User: The target is bacterial adenine DNA glycosylase.

Target sequence: MSSLIFAILAERLVDWHTRHQRNLPWRDAPAGRRDPYRVWISEIMLQQTRVETVVDYFERWMARFPTVDALAAADLQDVLKQWEGLGYYARARNLHKAAQRIVGEHGGQVPDSRAAILALPGIGAYTAGAILSLAYARPRPLHRRRHCQPQHGPARANS

Starting minibinder: MIFEIGPFRLEIAFTPINIDDDIAAVSLFDRKTGELYLQIFLQIETEKSDEFTNFAVEQVRELAQ

Structure prediction before any mutation:
């Protein structure tokens, strides 16, 4: 079975995803080609927080911390101030730590491998998958390697 | 959800990530050997999960021909 067929399927699914999304500020490019920083920040904000609330917070965040470098260079107090009202402040602390690691270990680029993304503070399997799919368009042929965990527990339950 | 389509087994699992959205994990296996050919993760609005599922199934059907 040709690996080209599976790449075509992945492309069609990403294309459908691009065409059927709400017009949200973090969706400013086709799926597979989004800024990984914007994907990462929005995904973390969307944990535990409604989309309607996140829109305003996301826009202010990007005005204050437009890049991973800007976030990494910020004082933690400034980061927490921009997070104020979202709650679950461990998320904000982890974003700051992860940004510093990206700058120090990945040249300021959100990494494009599952293993490297998963190693960042505050990033689990679902956030890593979202970054890889939406920013990097990386459906990987399995004979290479698996990034296929980990929908781990209670991970496989949709209910 | 599990679909058997020609030589393939398609699995789609939705996991909520917020009130309005799920992560769809889409996995395509060889039906006979269990070899995983493709796995992709997409954020899908919860209300569009059925539409996405129907689209994914149809694409696998077209490719299985």
């Amino acid at each position: 079975m040709s690996s080209l067929i599976f790449a075509i399927l992945a492309e069609r699914l990403v294309d459908w995803h691009t065409r059927h999304q709400r017009n949200l500020p973090w969706r400013d490019a086709p799926a597979g080609r989004r800024d990984p920083y914007r994907v990462w920040i929005s995904e973390i904000m969307l944990q535990q927080t409604r989309v309607e609330t996140v829109v305003d917070y996301f826009e202010r965040w990007m005005a204050r911390f437009p890049t991973v470098d800007a976030l990494a260079a910020a004082d933690l107090q400034d980061v927490l101030k921009q997070w104020e009202g979202l709650g679950y402040y461990a998320r904000a602390r982890n974003l700051h730590k992860a940004a510093q690691r990206i700058v120090g270990e990945h040249g300021g680029q959100v990494p494009d491998s599952r293993a490297a993304i998963l190693a960042l503070p505050g990033i689990g399997a679902y956030t890593a998958g979202a970054i890889l799919s939406l920013a990097y368009a990386r459906p990987r042929p399995l004979h290479r390697r698996r990034h296929c965990q980990p929908q781990h527990g209670p991970a496989r339950a949709n209910s | 959800m599990i679909f058997e389509i020609g030589p393939f087994r398609l699995e789609i699992a939705f996991t909520p990530i917020n009130i309005d959205d799920d992560i769809a994990a889409v996995s395509l296996f060889d039906r006979k050997t269990g070899e995983l050919y493709l796995q992709i993760f997409l954020q899908i609005e919860t209300e569009k999960s059925d539409e996405f599922t129907n689209f994914a199934v149809e694409q696998v059907r077209e490719l299985a021909q």

Expert: All structures and changes in binding discussed here are computed, not measured.

User: The first trial makes two strand mutations in the binder, I23V and E45Q. What happens?

Expert: Predicted binding is about the same. The shorter V23 loses I23's contact with target Y126, while Q45 stays against target R22 but lacks the charge for E45's salt bridge. The starting design remains the reference, the best so far against which each trial is compared.

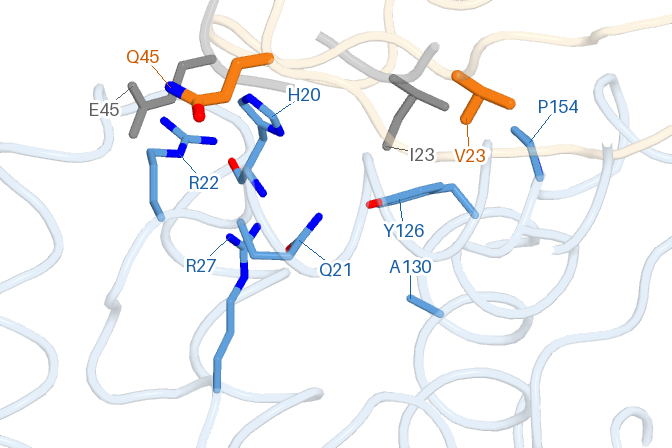
I23V and E45Q near target Y126 and R22, with old side chains gray, new ones orange and target residues blue. The close-ups each come from a single predicted structure, whose polar contacts are dashed; the text follows the consensus of the predictions, so the two can differ.

User: What about N18F, in the second strand?

Expert: Computed binding hardly moves. N18 has no stable partner, whereas the phenylalanine ring reaches target E43, L46 and Q47, and binder D21 gains a salt bridge to target R27. These additions bring no clear benefit, and N18 stays.

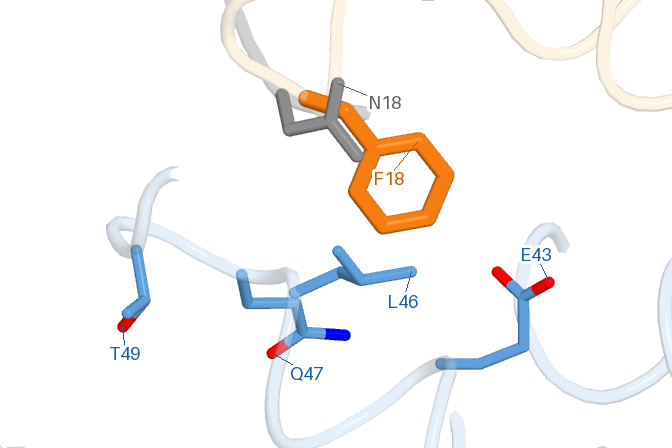
N18F with target E43, L46 and Q47.

User: And Y37E with Q43E, both in the fourth strand?

Expert: The pair leaves predicted binding essentially unchanged and is not kept. Binder position 37 still touches target F6, and position 43 retains its backbone hydrogen bond to target H17. The new glutamate at 43 forms a salt bridge with target R27 but also sits near the target's own E43, so attraction and repulsion may cancel.

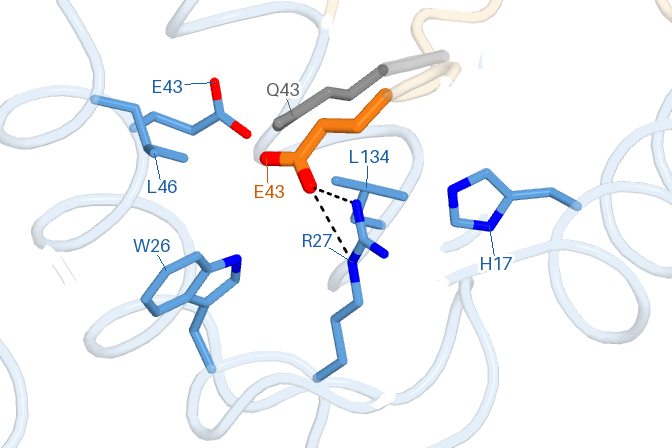
Q43E with target H17, R27 and E43.

User: How does E45N fare?

Expert: It is predicted to bind about as well as the reference, which stands. The short, neutral asparagine gives up the salt bridge and only grazes target R22, suggesting that this ion pair contributes little.

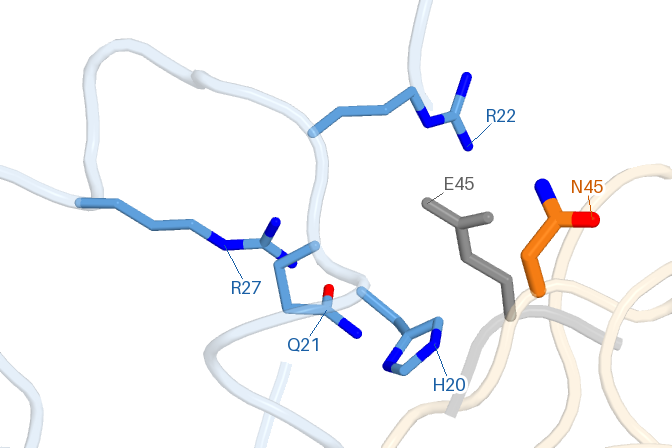
E45N with target R22 and its neighbors.

User: And E45Q by itself?

Expert: There is no real predicted change, so E45 stays. The binder settles a little differently, with glutamine lying against target R22 but forming no salt bridge. As with asparagine, the charge seems dispensable, perhaps because water competes for such pairings.

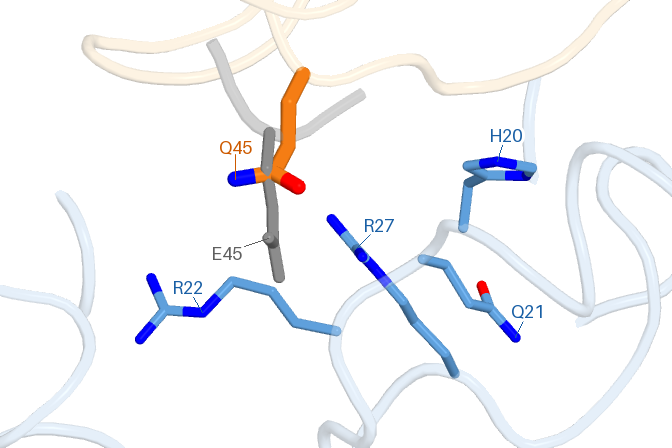
E45Q with target H20, Q21 and R22.

User: What does D20N do, in the loop after the second strand?

Expert: Predicted binding is stronger, and this becomes the reference. D20 simply rests against target V51. N20 hydrogen-bonds to the backbone of target L46, T49 and V51, and lies against R50 and V51. An amide can donate hydrogen bonds as well as accept them, which charged aspartate cannot, and that probably suits this stretch of backbone.

The binder also repositions: its I17 meets target Y126, I19 meets target T49 and F41 meets target L142, while its D21 loses a salt bridge to target R22. Some of the benefit may come from this new fit.

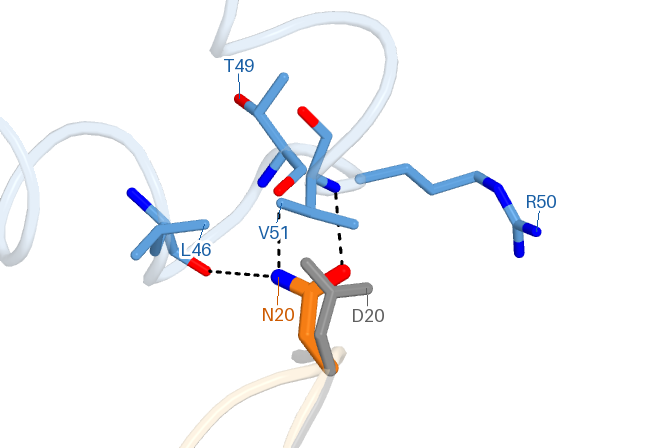
D20N with target L46, T49, R50 and V51, the old binder overlaid on the new pose.

User: What comes of L36V in a loop and S49T in the helix?

Expert: Computed binding stays level, and neither is adopted. V36 reaches target H147, where L36 has no lasting contact. Binder position 49 has no consistent target partner as either serine or threonine.

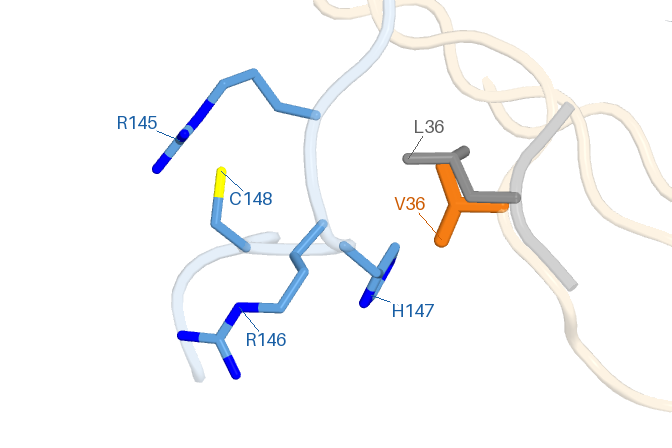
L36V with target R145, R146, H147 and C148.

User: What about Q39Y with F41L, in the fourth strand?

Expert: The prediction is neither a gain nor a loss, so the reference holds. Q39 only brushes target C148, while the larger Y39 rests on target P154. Meanwhile, F41's contact with target L142 gives way to L41's light touch on L142, H143 and R144. One contact may offset the other.

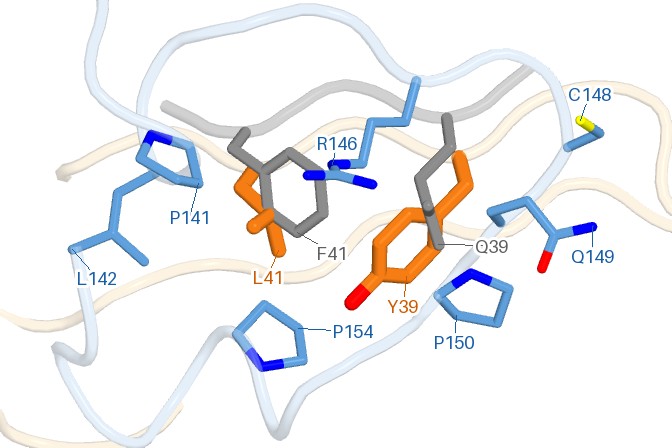
Q39Y and F41L with target L142, C148 and P154.

User: And F41L paired with Q43V?

Expert: This design is predicted to bind more tightly, and both mutations enter the reference. L41 sits against target L142, as F41 does, and adds A155. V43 keeps the backbone hydrogen bond to target H17 and adds contact with N158. Valine's branched side chain favors strands and may steady this one, but the trial cannot divide the credit between the mutations.

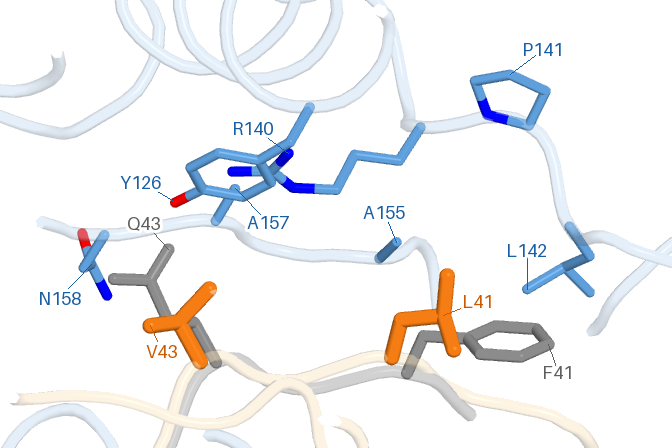
F41L and Q43V with target L142, A155 and N158.

User: What does Q39Y alone do in this background?

Expert: It makes little difference to predicted binding. Tyrosine lies against target H143 and C148, where glutamine just skims L142 and R144. Extra contact with this target loop brings no evident reward, and Q39 remains.

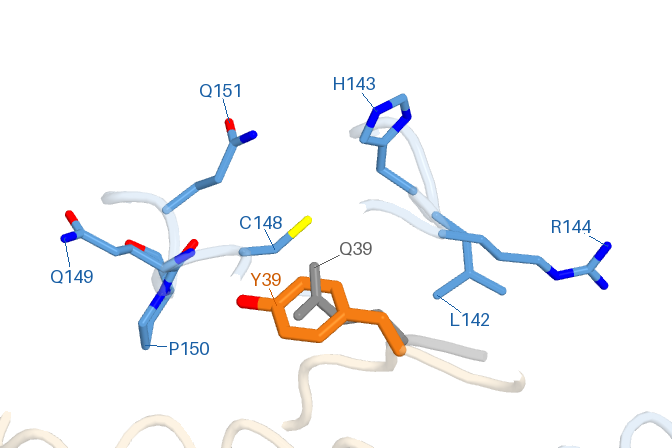
Q39Y with target L142, H143, R144 and C148.

User: How about I19L, beside N20, together with E45D?

Expert: Computed binding goes down, so both are dropped. I19 touches target Q48, T49 and R50, but leucine misses Q48. Binder N18 also loses contact with target Q47, and N20 loses its hydrogen bond to the backbone of target L46. D45 preserves the salt bridge to target R22, so a disturbed loop around position 19 is the likelier cause, though neither mutation is isolated.

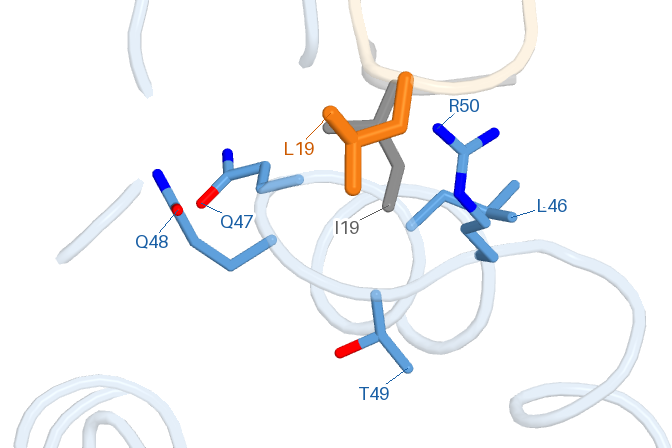
I19L with target Q47, Q48, T49 and R50.

User: What happens with L38I, in the fourth strand?

Expert: Predicted binding is much as before, and L38 stays. Leucine contacts target L9 and A10, whereas isoleucine meets F6 on the same helix. Binder I40 picks up target A10, and binder F55 loses target R12. This hydrophobic surface seems to tolerate some rearrangement.

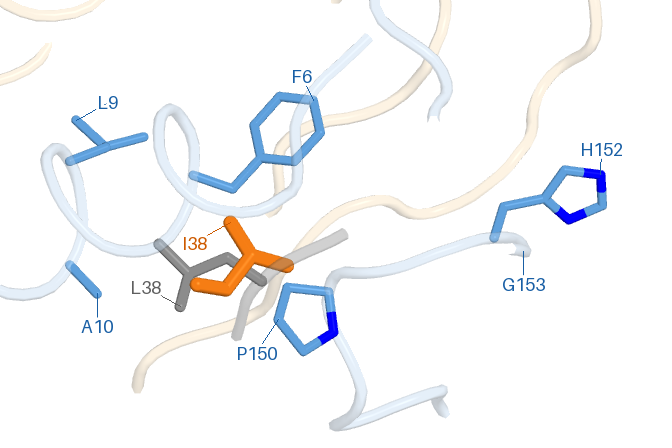
L38I with target F6, L9 and A10.

User: And I19E with V43Q?

Expert: The result is a predicted loss, and the reference stands. E19 keeps target Q48 and T49 but loses R50, despite their opposite charges. Q43 retains the backbone bond to target H17 and trades contact with N158 for a hydrogen bond to Y126. The binder moves, and N20 again loses its bond to target L46. Either mutation could be responsible.

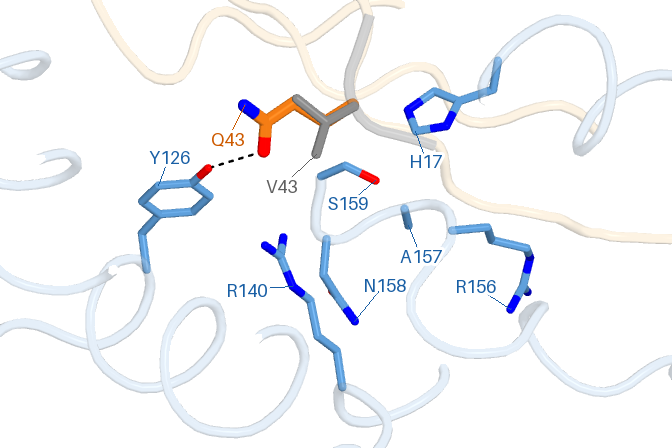
V43Q with target H17, Y126 and N158.

User: What about V43M alone?

Expert: It is predicted to bind more weakly, so valine stays. Methionine keeps the backbone hydrogen bond to target H17 but loses N158, and binder E47 ends up near the like-charged target E52. This single mutation shows that the side chain at 43 matters, plausibly because compact valine fits better than a long, flexible chain.

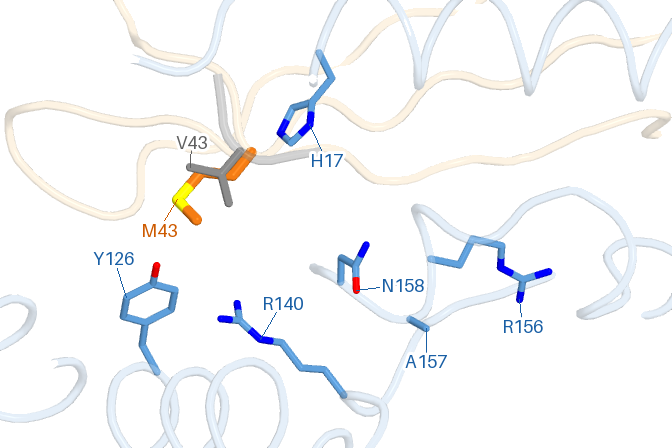
V43M with target H17, Y126 and N158.

User: How does E51L, in the binder's helix, turn out?

Expert: No appreciable change is predicted, and it is not carried forward. Leucine stays against target W16 but cannot make glutamate's hydrogen bond to H20. Binder K48 gains a bond to the backbone of target H20, which may compensate.

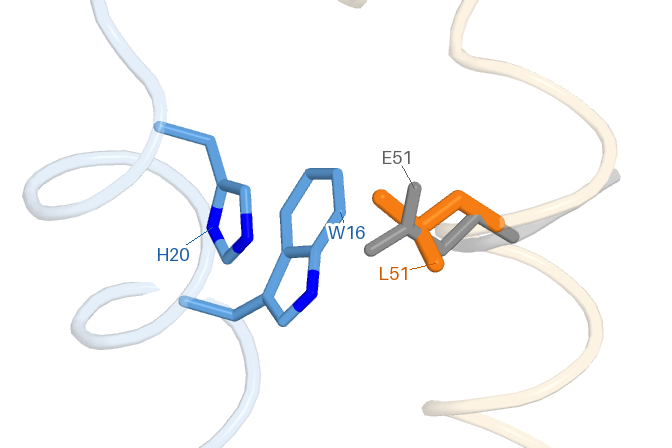
E51L with target W16 and H20.

User: What about N20P in the loop with I40V in the fourth strand?

Expert: Predicted binding is far weaker, and the pair is discarded. The variant's placement is too uncertain to assign new contacts. In the reference, I40 only lightly touches target A10, L13, V14 and P154, while N20 bonds to the backbone of target L46, T49 and V51. Proline cannot donate hydrogen bonds and constrains the loop, making it the likelier cause, although I40V may contribute.

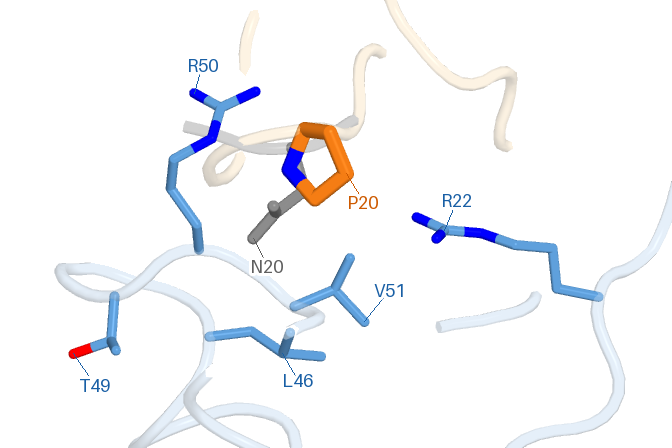
N20P with target L46, T49, R50 and V51, the variant overlaid on the earlier design's pose.

User: And the strand mutations I17V and Y37A?

Expert: Computed binding goes up, making this the new reference. V17 touches target Y126 just as I17 does. A37 keeps target F6 but gives up tyrosine's contact with M1. The contacts do not explain the gain, and neither mutation can be credited separately.

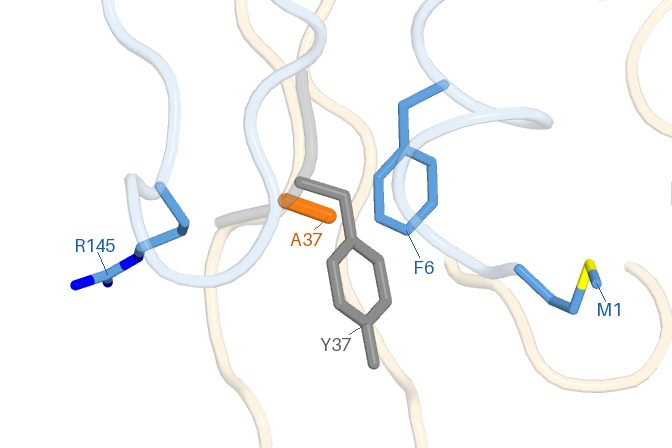
Y37A with target M1, F6 and R145.

User: What do the loop mutations I19D and L36Y do?

Expert: They bring a large predicted loss and are not kept. D19 still touches target Q48 and hydrogen-bonds to the backbone of T49, but loses isoleucine's close fit against T49 and R50. In this reference, L36 lies against target R145 and makes a backbone hydrogen bond to it; Y36 loses both and merely grazes target C148. A new contact between binder F8 and target I5 does not make up for it. Both loops lose contacts, so either may be to blame.

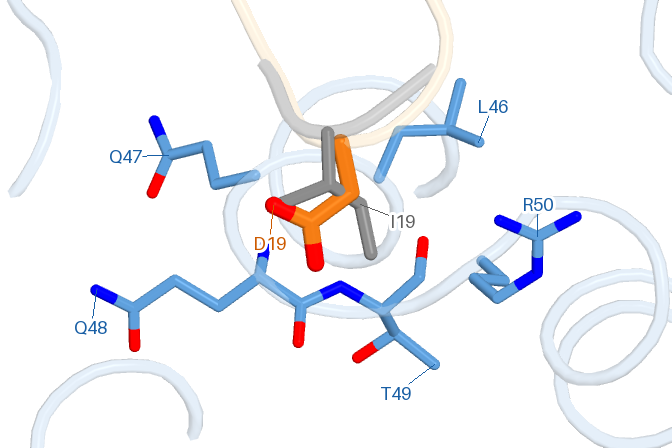
I19D with target Q48, T49 and R50.

User: Which design is best overall?

Expert: The one carrying I17V, D20N, Y37A, F41L and Q43V. It is predicted to bind far better than the start, with a confidently modelled interface.

Final sequence: MIFEIGPFRLEIAFTPVNINDDIAAVSLFDRKTGELALQILLVIETEKSDEFTNFAVEQVRELAQ

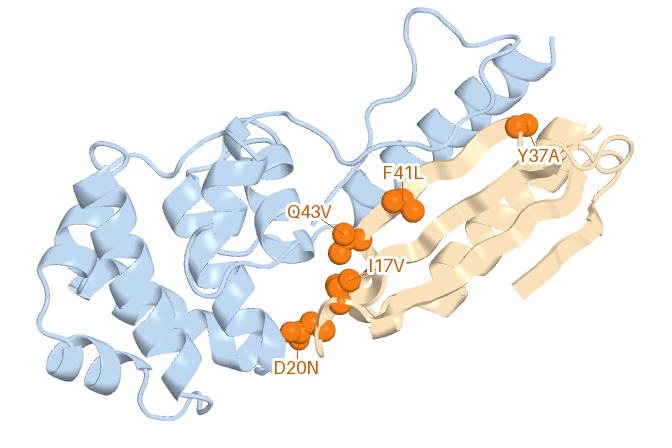
The whole final complex, with the target pale blue, the binder pale orange and side chains that differ from the start as orange spheres.

User: So what does this target want from a binder?

Expert: The predictions favor a broad hydrophobic face against the target helix bearing I5, F6, L9, L13 and W16. Binder F8, V26, L28, L38, L42, I44, F52, F55, V60 and L63 supply it, with Q59 and E62 making polar contacts to target R12. Most of these are never varied, so their role is inferred from the models.

The clearest preference is asparagine at binder position 20, bonding to the backbone of target L46, T49 and V51. Isoleucine is favored beside it, against target Q48, T49 and R50. Position 43 suits valine, with its backbone bonded to target H17 and its side chain against N158. L41, V17 and A37 belong to predicted gains, though only in pairs, and L36 seems worth keeping against target R145.

The predictions argue against methionine at 43 and, on evidence from paired mutations, against proline at 20, tyrosine at 36, and leucine or an acidic residue at 19. Adding aromatic rings at 18 or 39, or removing the charge at 45 or 51, makes little computed difference.